Reshaping a nanobody interface on a Haloarchaeobius protein

The nanobody covers a mixed surface on a predicted transcriptional regulator from Haloarchaeobius. Helices there present aromatic side chains, a strand and nearby loops offer backbone for hydrogen bonding, and charged residues are scattered among them.

Target sequence: MASQRDADGEPFRVRLESADEFYQRIDGGTADALSVRSEAELARLFAPANVRLLRELGSDEPTTVADLAGVLDRDEDEIADALNVLERFGLVRVDPDENGRVERAAVRYDSVEISIPLE

Starting nanobody: QVQLVESGGGLVQTGDSLRLSCAASGRTSTIYAMGWFRQAPGKERELVAAIFMLDGSTYYADFAKGRFTISRDNAKNMLYLRMSSLKPEDTAVYYCAAMTPDLDSKRPRLLAYWGQGTQVTVSS

Structure prediction before any mutation:
């Protein structure tokens, strides 16, 4: 009960690991953390611009792409593209407008934990 | 909510080539990775090859390197495995798999979706 009750407080967990390690964990249908398999993938996902975007987002009320563009001084199309990548990894949820474009977004978690094994 | 349907299996001879196809449908925009696995009778399922959607990078098991090629057609939502120089040891049921974040749960986890499998039999 207590562990299920606290799901909203759990960090989004990311592990840098090999493809072999990832697929060994996935056998059985689910895994408890996102896997990235290279330093380049990790750097792309958590580039400074993406970290600033995540920190500007709210979890309770979605933030519009227009507001994010204003606060971060970035193009709306650039922000929408970044949000789509972050959604693919499960870090944000997005709400589209009537045309299917990203209109607003929110983070799904309060924090991110990254594990990089130092063999 | 991803559906995967494999095709292209069959009976072939040692040295032949074969191309497996996997059609993906449903919520395919959130697929993080796709791969091919195989399972021979009495053995555990093993990874053959994978492709990652963020950068298109590929991975191959040692037995597949130089003989198998994984590829995708994004416009058709198709994943392929071209197998060449087939050996009797490649006889197995081949499964397409897709991994996606669980967007319907607050727990941070990945879900795996599997196709029904397609039989490849390589005679000597």
């Amino acid at each position: 009960m207590a562990s299920q009750r606290d799901a909203d407080g759990e960090p989004f967990r990311v592990r840098l690991e090999s493809a072999d390690e990832f697929y060994q964990r996935i056998d059985g249908g689910t895994a408890d953390a996102l896997s990235v398999r290279s330093e380049a993938e990790l750097a792309r996902l958590f580039a400074p611009a993406n970290v600033r975007l995540l920190r500007e987002l709210g979890s309770d009320e979605p933030t519009t792409v227009a507001d994010l563009a204003g606060v971060l001084d970035r193009d709306e199309d650039e922000i929408a593209d970044a949000l789509n990548v972050l959604e693919r990894f499960g870090l944000v949820r997005v709400d589209p407008d009537e045309n299917g474009r990203v209109e607003r977004a929110a983070v799904r978690y309060d924090s991110v934990e990254i594990s990089i094994p130092l063999e | 909510q991803v559906q995967l349907v494999e095709s292209g299996g069959g009976l072939v001879q040692t040295g032949d080539s074969l191309r497996l196809s996997c059609a993906a449908s449903g919520r395919t925009s959130t697929i993080y990775a796709m791969g091919w696995f195989r399972q021979a009778p009495g053995k555990e399922r093993e990874l053959v090859a994978a492709i990652f959607m963020l950068d298109g990078s590929t991975y191959y098991a040692d037995f597949a390197k130089g003989r198998f090629t994984i590829s995708r057609d994004n416009a058709k939502n198709m994943l392929y495995l071209r197998m060449s120089s087939l050996k009797p040891e490649d006889t197995a049921v081949y499964y397409c798999a897709a991994m996606t974040p669980d967007l319907d749960s607050k727990r941070p986890r990945l879900l795996a979706y599997w196709g029904q499998g397609t039989q490849v039999t390589v005679s000597s």

All structures and outcomes here are computed, and none has been confirmed by experiment. Each design is compared with the parent sequence, the best one so far. Numbering runs sequentially along each chain and follows no antibody scheme.

1. Arg109→Tyr and Leu111→Ser, both in CDR3, leave predicted binding essentially unchanged. The arginine only grazes the target, whereas the tyrosine lies against target Phe12, Asp32 and Ala33 and makes a backbone hydrogen bond with Ala31. Binder position 111 stays peripheral with either side chain. The added contacts bring no clear benefit, and the parent sequence is retained.

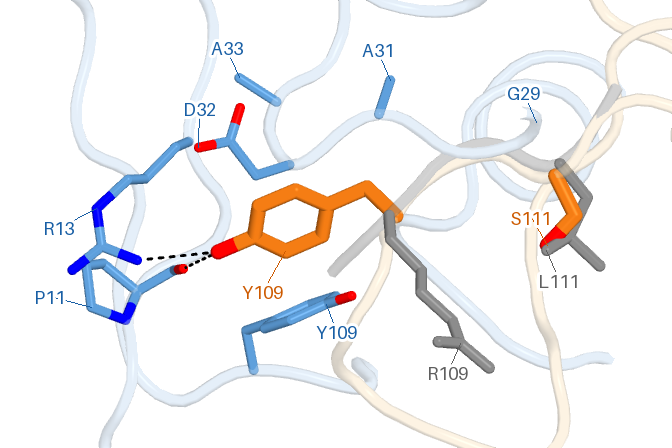
Arg109→Tyr and Leu111→Ser near target Ala31, Asp32 and Ala33, with old side chains gray, new ones orange and target residues blue. Here and below, any dashes link polar atoms that lie close in one sampled model; the description keeps to bonds found in a majority of the models.

2. With Ile31→Leu and Tyr32→Gly in CDR1, the design scores below the parent sequence and is dropped. Binder Ile31 makes a backbone hydrogen bond to target Arg88, while Tyr32 rests on target Phe22, Leu34 and Phe89 and hydrogen bonds to Arg37 and the Ser35 backbone. The mutant cannot be placed reliably on the target. Losing the aromatic ring is a likely cause, although the two mutations are not tested separately.

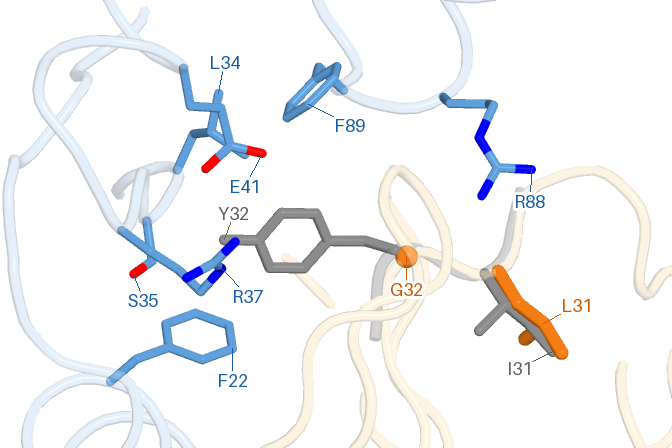
Ile31→Leu and Tyr32→Gly beside target Phe22, Leu34, Arg37, Arg88 and Phe89.

3. Arg107→Lys and Arg109→Ser in CDR3 score level with the parent sequence. Both positions make only glancing contact before and after, which suggests that neither arginine contributes much here. Binder Leu103 gains a contact with target Arg108, but the mutations are not kept.

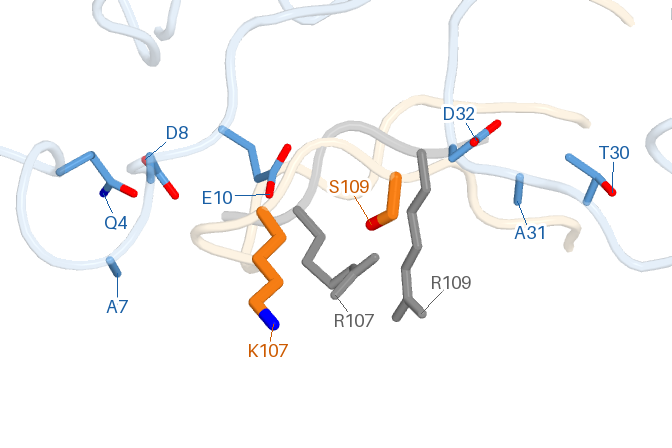
Arg107→Lys and Arg109→Ser near target Asp8, Glu10 and Ala31.

4. After Ser105→Tyr in CDR3, predicted binding is about the same. This position hydrogen bonds to target Arg108 through its backbone, and tyrosine preserves that bond, which probably explains why a much larger side chain matters so little. The serine stays.

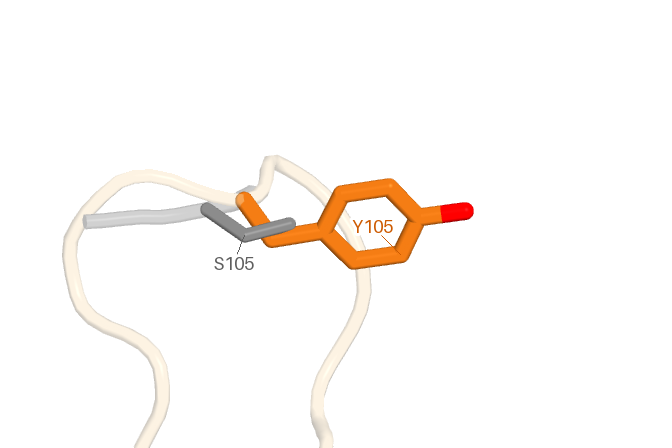
Ser105→Tyr, with no target residue close enough to be drawn.

5. Met34→Phe in CDR1 makes no appreciable difference to predicted binding. Either residue only brushes target Tyr23. Elsewhere, binder Thr30 and Leu103 gain contacts, while binder Arg45 loses its salt bridge to target Asp27. The ring seems to find nothing new to cover, and the parent sequence stands.

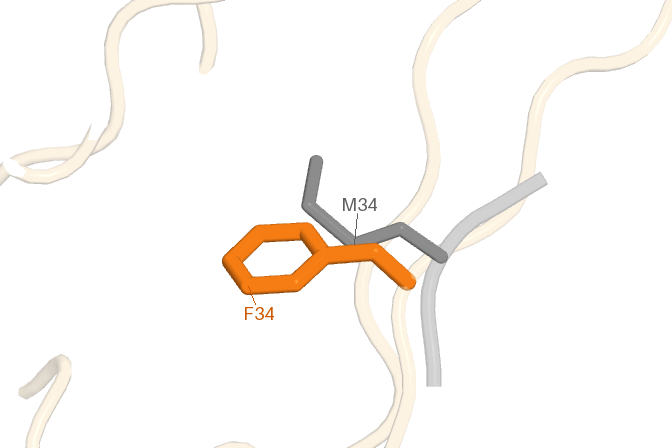
Met34→Phe, with no target residue within drawing range.

6. Pairing Pro101→Asn with Ser105→Asp in CDR3 reduces predicted binding. In the parent sequence the proline sits against target Phe89 and Gly90, and the serine backbone bonds to target Arg108. The mutant yields no trustworthy arrangement to compare. A polar asparagine may suit the aromatic surface poorly or loosen the loop, but the new aspartate could also contribute. Both are discarded.

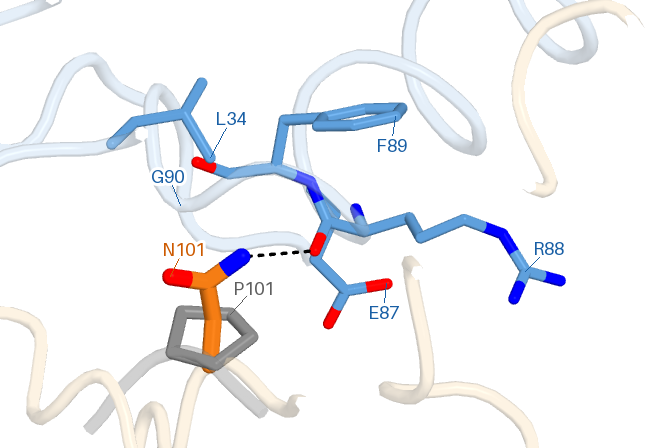
Pro101→Asn beside target Leu34, Arg88, Phe89 and Gly90.

7. Ala33→Glu in CDR1 improves predicted binding. Alanine hardly reaches target Tyr23, whereas glutamate lies against that ring, hydrogen bonds to it and forms a salt bridge with target Arg37. A longer, negative side chain appears to suit these polar partners. Nearby, binder Phe52 exchanges contacts with target Tyr23 and Arg37 for ones with Glu41 and Phe89. This design becomes the parent sequence.

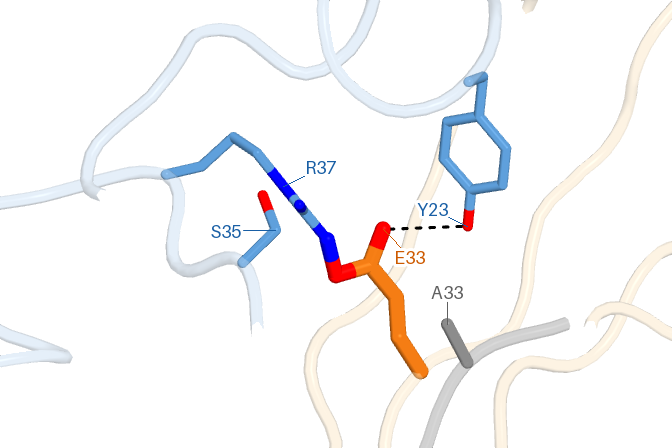
Ala33→Glu with target Tyr23, Ser35 and Arg37.

8. The CDR3 mutation Pro101→Ile scores below the parent sequence and is set aside. Isoleucine still touches target Phe89 and adds Leu34, but gives up Gly90. Binder Thr30 also loses contact with target Arg88, as does binder Pro108 with target Glu10. Since a hydrophobic replacement falls short, proline's compact ring and restricted backbone may be what matters.

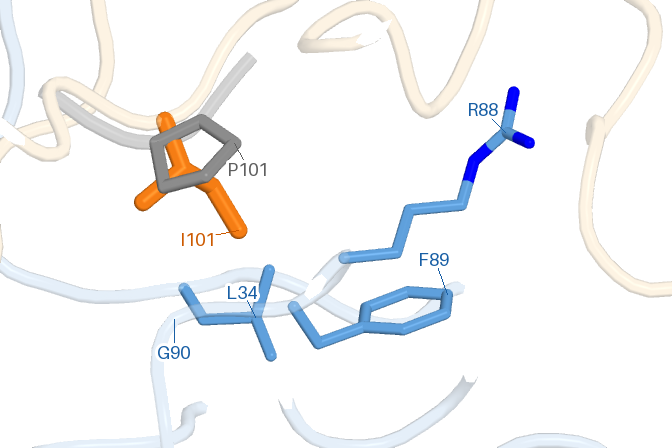
Pro101→Ile among target Leu34, Arg88, Phe89 and Gly90.

9. Thr30→His in CDR1 scores on a par with the parent sequence. Histidine keeps the threonine's contact with target Arg88 and adds packing and a hydrogen bond to Glu87. Such polar bonds compete with water, which may explain the lack of gain. Threonine is retained.

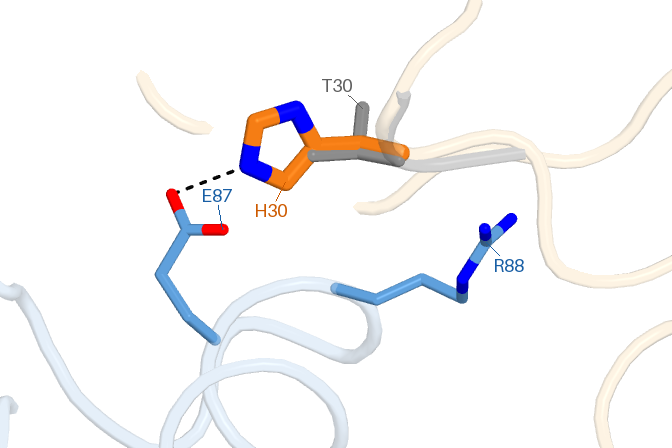
Thr30→His next to target Glu87 and Arg88.

10. With Phe52→Leu in CDR2 and Ala112→Leu in CDR3, predicted binding is effectively unchanged. Binder position 52 trades target Val36, Glu41 and Phe89 for Arg37. Position 112 keeps its contact with target Ile26 and its backbone bond to Gly29, and now also presses against that glycine. Losses and gains may cancel, or both may be small. Neither mutation is carried forward.

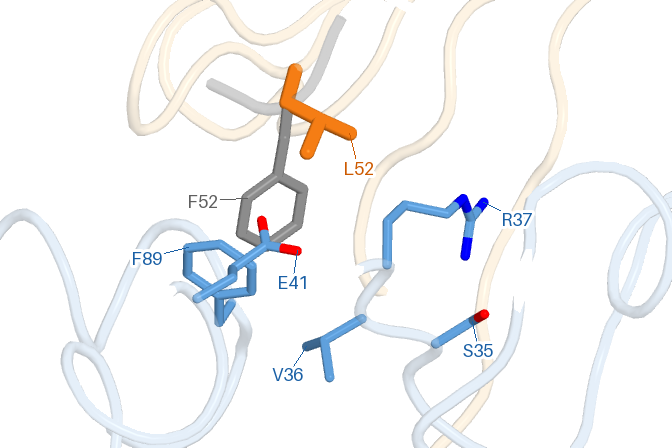
Phe52→Leu near target Val36, Arg37, Glu41 and Phe89.

11. Leu110→Phe in CDR3 scores far above the parent sequence. Like leucine, phenylalanine contacts target Ala31, Ala33 and Leu34 and bonds to the Ala31 backbone, but it leaves Phe22 and reaches Phe12 and Asp32. The broad, flat ring probably fills this largely nonpolar site better. Elsewhere, binder Tyr59 engages target Arg37 and Glu41, while the salt bridge from binder Arg45 to target Asp27 is among the contacts lost. Phe110 joins Glu33 in the parent sequence.

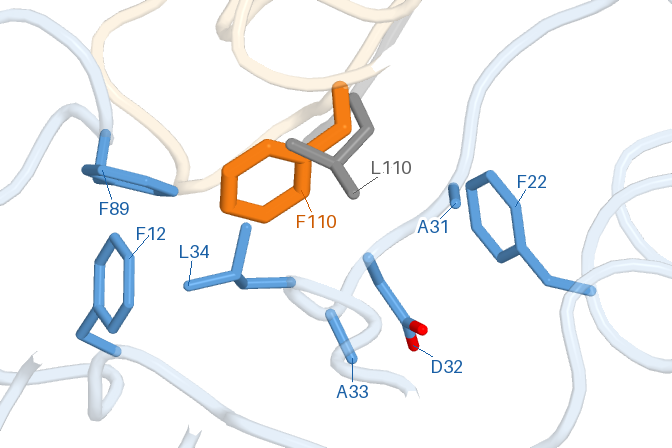
Leu110→Phe among target Phe12, Phe22, Ala31, Asp32, Ala33 and Leu34.

12. The charge reversal Lys106→Glu in CDR3 leaves predicted binding much as it is. Although the lysine pairs with target Asp8 in the starting complex, in the current parent sequence it merely skims target Tyr109. Glutamate is similarly detached, so charge here appears unimportant. The lysine stays.

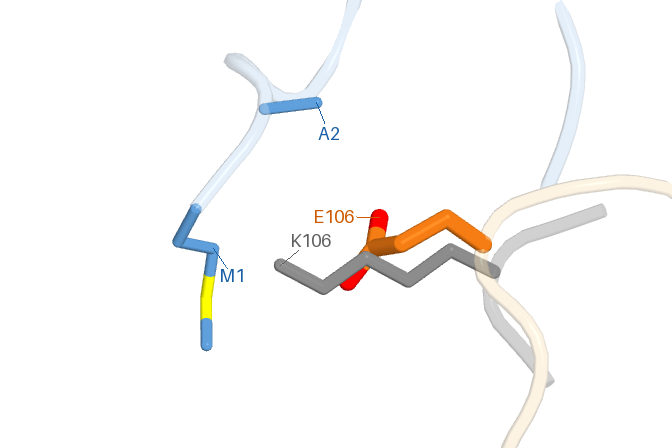
Lys106→Glu near target Met1 and Ala2.

13. Asp102→Arg, also in CDR3, scores about even with the parent sequence and is not adopted. Aspartate has only marginal contact with target Arg108, and arginine finds no consistent partner. There seems to be little interaction here for the opposite charge to disturb.

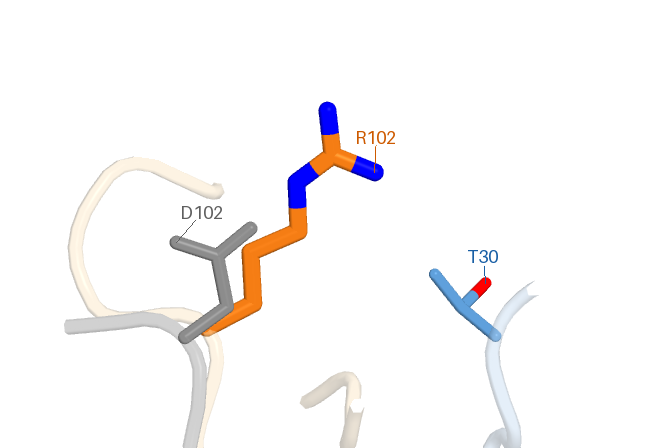
Asp102→Arg with target Thr30.

14. When Phe52→Tyr and Asp55→Thr are made together in CDR2, predicted binding is improved. Tyrosine keeps the ring's contacts with target Val36, Glu41 and Phe89, adds Arg37 and hydrogen bonds to the Ser35 backbone. The old aspartate touches target Arg44 but lies near the equally negative Glu41, whereas neutral threonine hydrogen bonds to that glutamate. Binder Leu54 also gains a backbone bond to target Arg44. New hydrogen bonds and relief of repulsion could both help, and their shares cannot be separated. Both mutations enter the parent sequence.

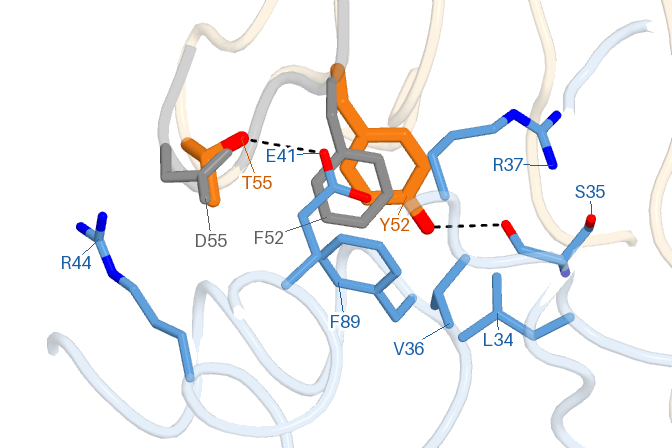
Phe52→Tyr and Asp55→Thr beside target Ser35, Arg37, Glu41, Arg44 and Phe89.

15. Pro108→Gly in CDR3 reduces predicted binding. The proline nestles against target Glu10, Phe12 and Tyr109, while glycine offers only a backbone hydrogen bond to that tyrosine. Lost packing and a more flexible loop are both plausible causes. The proline is kept.

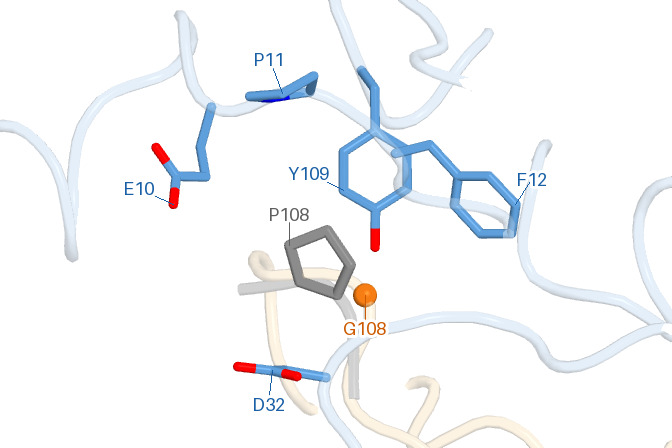
Pro108→Gly near target Glu10, Phe12 and Tyr109.

16. With Phe110→Trp in CDR3, the design scores far below the parent sequence. Tryptophan retains all of phenylalanine's partners and even adds a hydrogen bond to the backbone of target Phe89, so the contacts do not explain the drop. The larger ring may crowd a site that leucine underfills. Phenylalanine remains.

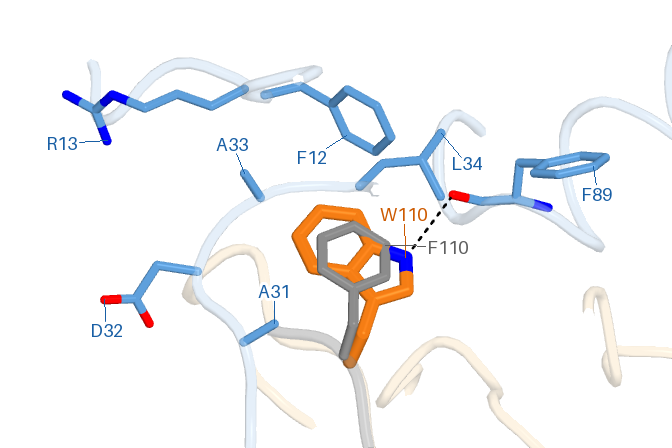
Phe110→Trp among target Phe12, Ala31, Asp32, Ala33, Leu34 and Phe89.

The best design overall carries Ala33→Glu, Phe52→Tyr, Asp55→Thr and Leu110→Phe, and its predicted binding is greatly improved over the start.

Final nanobody: QVQLVESGGGLVQTGDSLRLSCAASGRTSTIYEMGWFRQAPGKERELVAAIYMLTGSTYYADFAKGRFTISRDNAKNMLYLRMSSLKPEDTAVYYCAAMTPDLDSKRPRFLAYWGQGTQVTVSS

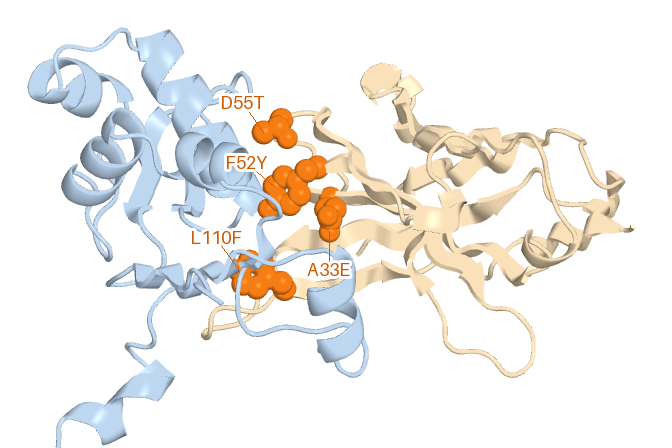
The whole final complex, with the target pale blue, the binder pale orange and side chains that differ from the start as orange spheres.

Against this target, the predictions favor a close fit in CDR3. Binder position 110 does best with phenylalanine, set against target Phe12 and the stretch from Ala31 to Leu34. Prolines are preferred at binder position 101, on target Phe89 and Gly90, and at binder position 108, on target Phe12 and Tyr109.

In CDR1 and CDR2, they favor aromatic packing with matched polar groups. That means glutamate at binder position 33 facing target Arg37, and tyrosine at 52 together with neutral threonine at 55, bonding to the target's Ser35 backbone and Glu41 respectively. Binder Tyr32 is probably worth preserving too, though it is changed only alongside its neighbor.

The predictions argue against tryptophan at binder position 110, against replacing either proline, and possibly against a negative charge beside target Glu41. They show little return from the mutations tried at binder positions 30, 34, 102, 106, 107, 109 and 111, even where new contacts appear.